The target was the bacterial TnpV protein: MTNTIFEQTGGTYSQVGDYMLPDLSLSAEEKKANIGVWSLRHERYLKQNHKVLYYNLLTSGKLNSYLADIEIQAQHLFTRLVKDLAEKENVKEKFKADNQMLWVQKMNNIRNQATEIINAELIYTI

The starting antibody Fv, with VH and VL each numbered sequentially, was: VH: EVQLVESGGGLVQPGGSLRLSCAASGFTSNKSYENWVRQAPGKGLEWVGQILNLKLATTTHYAESVKGRFTISRDDSKNSLYLQMNSLKTEDTAVYYCARTDFLPLKSEYWGQGTTVTVSS VL: DIVMTQTPLSLSVTPGQPASISCKSSQSLVESNGRTMLNWVLQKPGQSPQRLIYEASRRSSGVPDRFSGSGSGTDFTLKISRVEAEDVGVYYCMQNLDNLTFGQGTKLEIK

All structures and outcomes were computed predictions, not measurements.

The first trial put valine in place of VH Tyr33, which lay against target His76 and Arg80, and arginine in place of VH Leu54, which touched target Leu77 and Glu121. Predicted engagement with the target faded sharply. The variant could not be placed reliably, so no contacts explained the loss, and the starting design was kept.

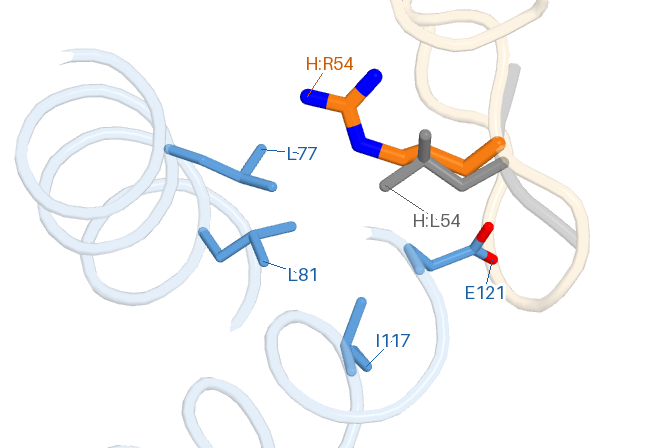
Arginine (orange) in place of VH Leu54 (gray), overlaid on the earlier pose, with target Leu77, Leu81, Ile117 and Glu121 (blue). Each close-up shows one of several predicted models, with close polar atoms joined by dashes; the discussion ignores those that don't recur across predictions.

Next came tyrosine in place of VH Leu52, which rested on target Arg80, and leucine in place of VH Pro105, which grazed target Asp69. The variant was predicted to bind about as before and was set aside. In a shifted pose, the tyrosine hydrogen-bonded to target Arg80 and Asp84, while the leucine found no steady partner. VH Thr59 lost its bond to that aspartate, perhaps offsetting the gains.

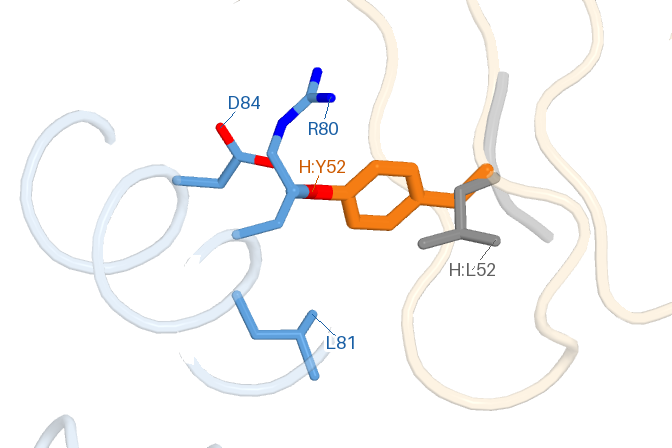
Tyrosine in place of VH Leu52, with target Arg80, Leu81 and Asp84.

The third trial revisited the contacts with target His76, Arg80, Leu77 and Glu121, using threonine in place of VH Tyr33 and lysine in place of VH Leu54. The prediction flagged an affinity loss. The lysine still touched the target, but the threonine did not, the pose moved, and VH Lys31 lost its salt bridge to target Glu121. A charge may sit poorly beside the target's nonpolar Leu77, though neither mutation was tested alone.

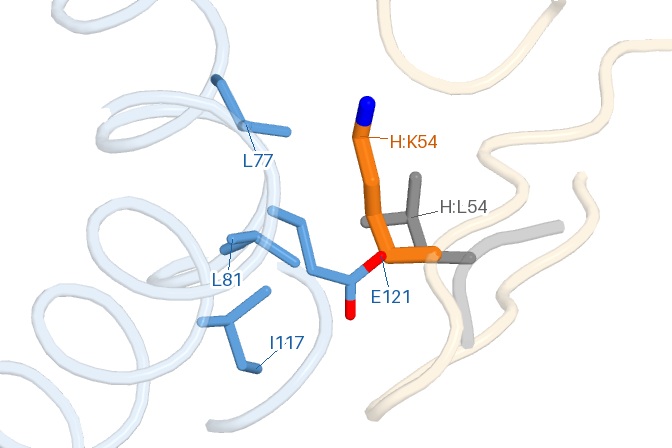
Lysine in place of VH Leu54, with target Leu77, Ile117 and Glu121.

Arginine in place of VH Lys31 then altered that salt-bridging residue directly. The computed effect was neutral, and lysine stayed. Arginine exchanged the bridge for a hydrogen bond to the backbone of target Glu121, apparently an even trade.

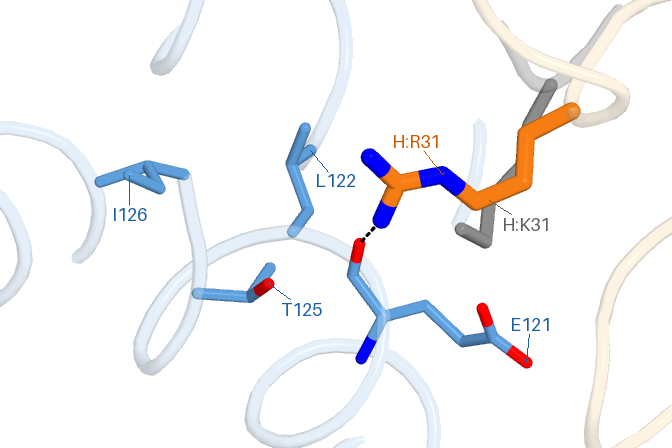
Arginine in place of VH Lys31, with target Glu121 and Leu122.

The fifth trial put glutamine in place of VH Phe103, which leaned on target Leu77. The model left interface strength about the same, and phenylalanine was retained. Glutamine only brushed target His76, but the pose shifted and VH Tyr33 bonded to target Asp84, possibly compensating.

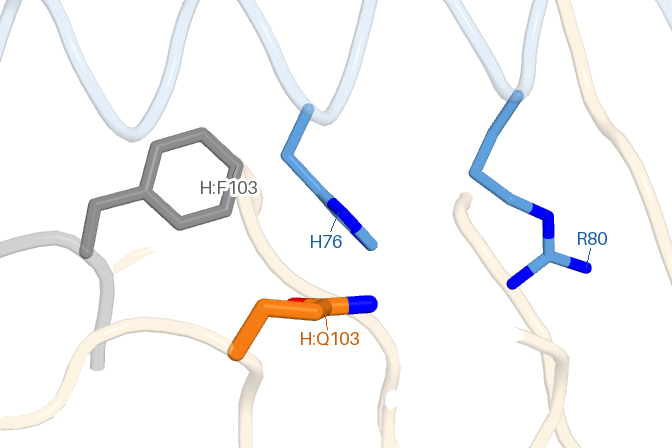
Glutamine in place of VH Phe103, with target His76 and Arg80.

The binder next received asparagine in place of VH Lys31, the partner of target Glu121, and leucine in place of VL Glu31, which hydrogen-bonded to target His76. Enhanced predicted binding followed, making this the best design so far. Asparagine held target Glu121 through a hydrogen bond, while leucine settled against target Ile72 and His76. Covering the nonpolar isoleucine plausibly helped, although the two mutations were not separated.

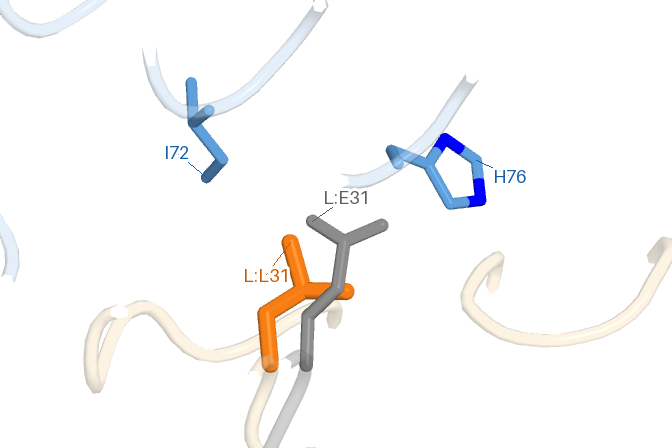
Leucine in place of VL Glu31, with target Ile72 and His76.

The seventh trial put arginine in place of VH Leu104, a CDR-H3 residue that by then had no stable target contact. Predicted engagement intensified, and this became the best design so far. Arginine hydrogen-bonded to target Gln73 and the Leu122 backbone and touched Ile126, while VH Leu106 met target Tyr66 and Ile70. A long side chain tipped with hydrogen-bond donors probably reached partners unavailable to leucine.

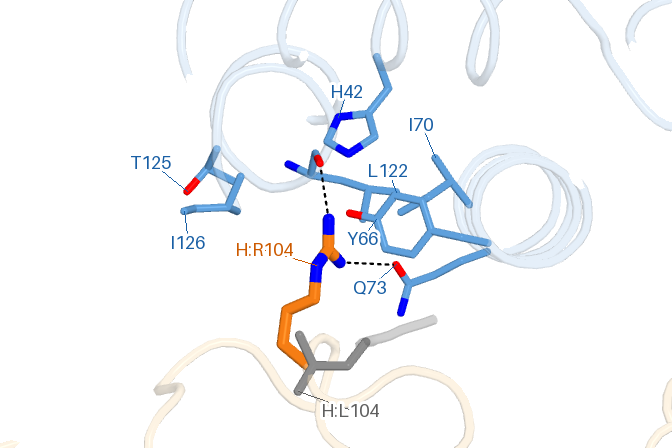
Arginine in place of VH Leu104, with target Gln73, Leu122 and Ile126.

The eighth trial paired isoleucine in place of VL Leu31, which covered target Ile72 and His76, with asparagine in place of VL Arg35, which salt-bridged target Asp69 and contacted Ala68 and Ile72. The variant was expected to bind about as readily and was not kept. The isoleucine retained only target His76, while the asparagine stayed on target Ile72 and bonded to target Asn34, perhaps making up for the lost bridge.

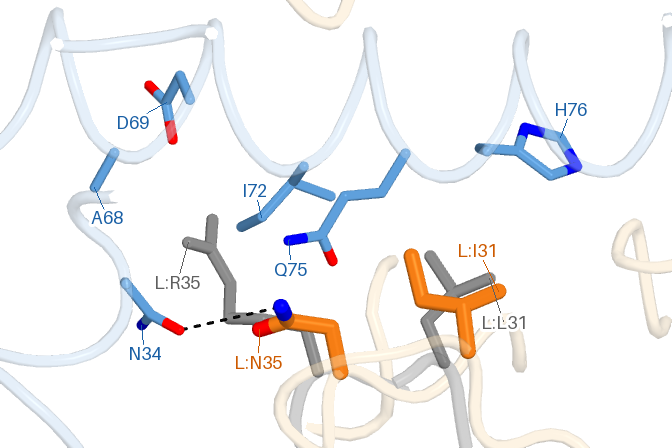
Isoleucine in place of VL Leu31 and asparagine in place of VL Arg35, with target Asn34, Asp69, Ile72 and His76.

Tyrosine in place of VH Arg104 then changed the residue reaching target Gln73, Leu122 and Ile126. The prediction pointed to lower affinity. The ring lay on target Tyr66, Asp69 and Ile70, while VH Leu106 and Lys107 lost their contacts there. It seemed to crowd out its neighbors while giving up arginine's reach.

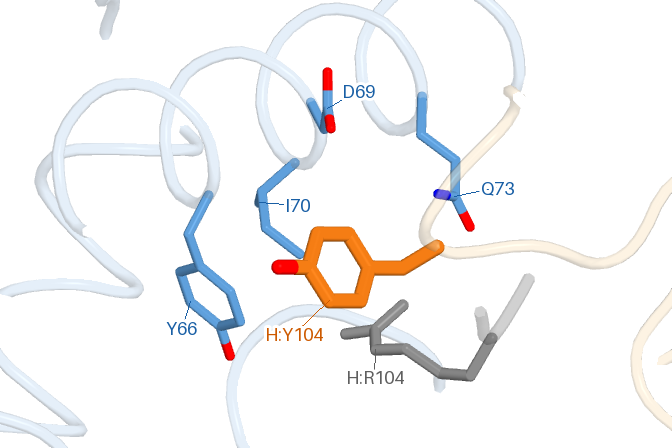
Tyrosine in place of VH Arg104, with target Tyr66, Asp69, Ile70 and Gln73.

The tenth trial put serine in place of VH Leu106, which sat against target Tyr66 and Ile70. This had little computed effect, and leucine remained. Serine hydrogen-bonded to target Asp69 as VL Arg35 lost its salt bridge there, suggesting that this position could trade packing for a polar contact.

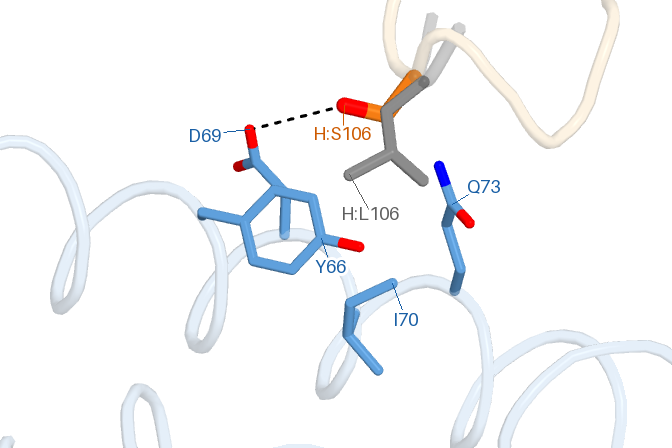
Serine in place of VH Leu106, with target Tyr66, Asp69 and Ile70.

Next were proline in place of VH Lys55, whose backbone bonded to target Glu121, and valine in place of VH Phe103, which contacted target Gln73 and Leu77. The model said the pair weakened the interface. Valine touched target Leu122 instead, and the backbone bonds from VH positions 55 and 56 to target Glu121 disappeared. Proline has no amide hydrogen to donate, making it a plausible cause, though valine may have contributed.

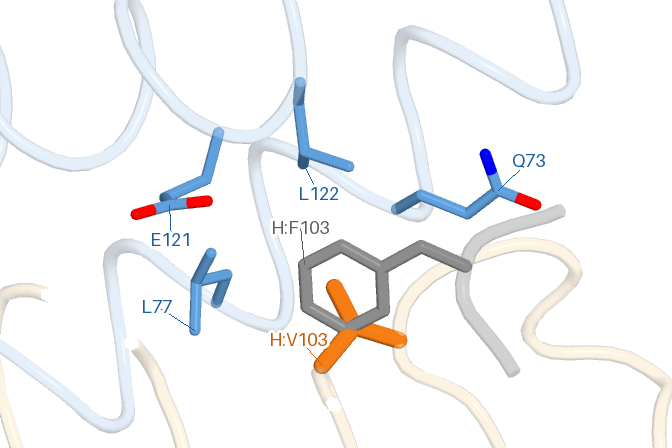
Valine in place of VH Phe103, with target Gln73, Leu77 and Leu122.

The twelfth trial introduced lysine in place of VL Glu55, which touched target Ile72 near the like-charged Asp69, and tyrosine in place of VL Leu97, whose backbone bonded to target His76. What followed was a large impairment of predicted binding. Lysine formed a salt bridge with target Asp69 and tyrosine kept the backbone bond, so the new contacts did not explain it. The cost may have lain elsewhere, as VH Thr59 and Arg104 lost bonds to target Arg80 and Leu122, respectively.

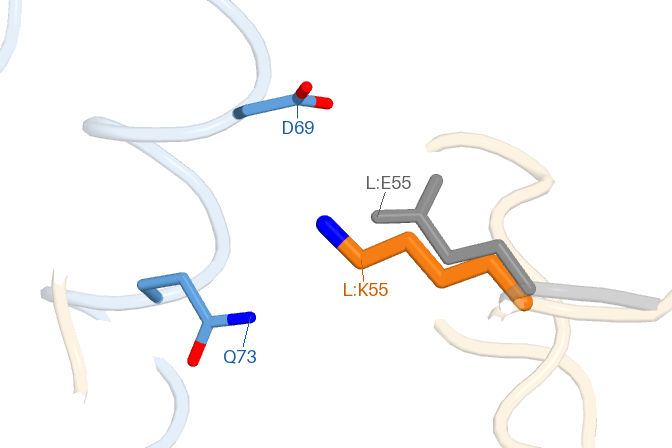
Lysine in place of VL Glu55, with target Asp69 and Gln73.

Another trial combined aspartate in place of VL Asn33, which contacted target Gln75, with tryptophan in place of VL Arg35, the partner of target Ala68, Asp69 and Ile72. Modelled engagement faded. Contacts with target Gln75 and Ile72 survived, but arginine's polar bonds vanished and CDR-H3 lost some packing. Making the loop more negative near target Asp69, or bulkier, may have hurt.

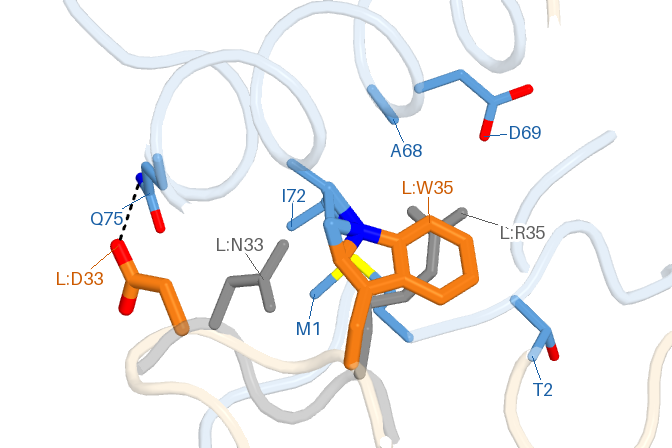
Aspartate in place of VL Asn33 and tryptophan in place of VL Arg35, with target Asp69, Ile72 and Gln75.

The fourteenth trial put lysine in place of VH Asn31, which hydrogen-bonded to target Glu121, and alanine in place of VL Arg35, still bridged to target Asp69. The binder was now predicted to bind more readily and became the best design so far. Lysine restored the salt bridge to target Glu121, and alanine still touched target Ile72. The regained charge pair, the smaller VL side chain or both could have been responsible.

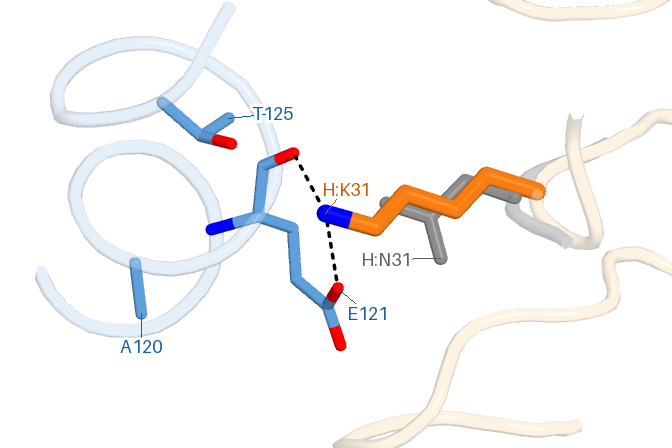
Lysine in place of VH Asn31, with target Ala120, Glu121 and Thr125.

Then came threonine in place of VH Tyr33, by now only skimming target His76, Leu77 and Arg80, and leucine in place of VL Gly34, which had no lasting contact. The prediction indicated little change in affinity, and neither was kept. Threonine made no steady contact, while leucine nestled among target Asn34, Glu71, Ile72 and Gln75. VL Ser32 lost its bond to target Gln75 and VL Asn33 its packing there, possibly cancelling any benefit.

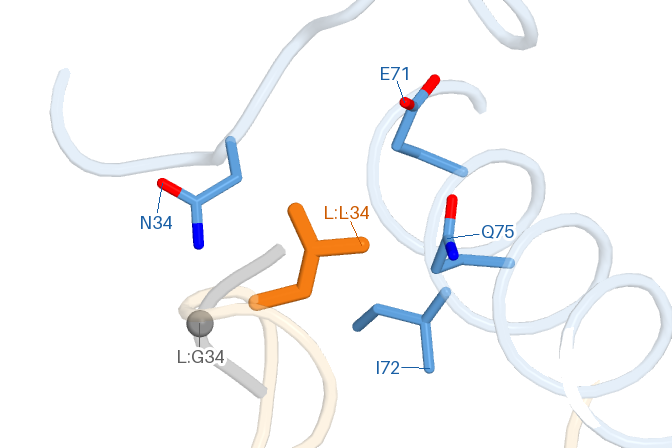
Leucine in place of VL Gly34, with target Asn34, Glu71, Ile72 and Gln75.

The best design overall came from the fourteenth trial and was predicted to bind far better than the start. It carried arginine in place of VH Leu104, leucine in place of VL Glu31 and alanine in place of VL Arg35: VH: EVQLVESGGGLVQPGGSLRLSCAASGFTSNKSYENWVRQAPGKGLEWVGQILNLKLATTTHYAESVKGRFTISRDDSKNSLYLQMNSLKTEDTAVYYCARTDFRPLKSEYWGQGTTVTVSS VL: DIVMTQTPLSLSVTPGQPASISCKSSQSLVLSNGATMLNWVLQKPGQSPQRLIYEASRRSSGVPDRFSGSGSGTDFTLKISRVEAEDVGVYYCMQNLDNLTFGQGTKLEIK

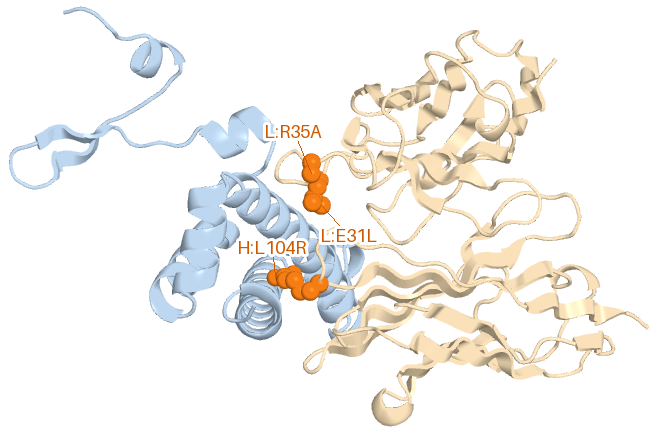
The final complex, with the target pale blue, the binder pale orange and side chains that differ from the start as orange spheres.

The predictions favored a binder that held target Glu121 with a lysine at VH 31 and the backbone of VH 55 and 56. Nonpolar side chains at VH 52, 54, 56 and 103 covered target Leu77 and Ile117, while polar VH Gln50, Thr59 and His61 engaged target Arg80 and Asp84. The clearest single preference was arginine at VH 104, over leucine or tyrosine, reaching target Gln73 and the backbone near the target's C terminus. Along target Ile72 to His76, leucine at VL 31 and alanine at VL 35 were favored, though each arrived with a second mutation.

The changes to avoid, also seen only in pairs, were a positive charge at VH 54 with a smaller residue at VH 33, proline at VH 55 with valine at VH 103, aspartate at VL 33 with tryptophan at VL 35, and lysine at VL 55 with tyrosine at VL 97. A new contact, even a salt bridge, often brought no predicted gain when existing ones were lost.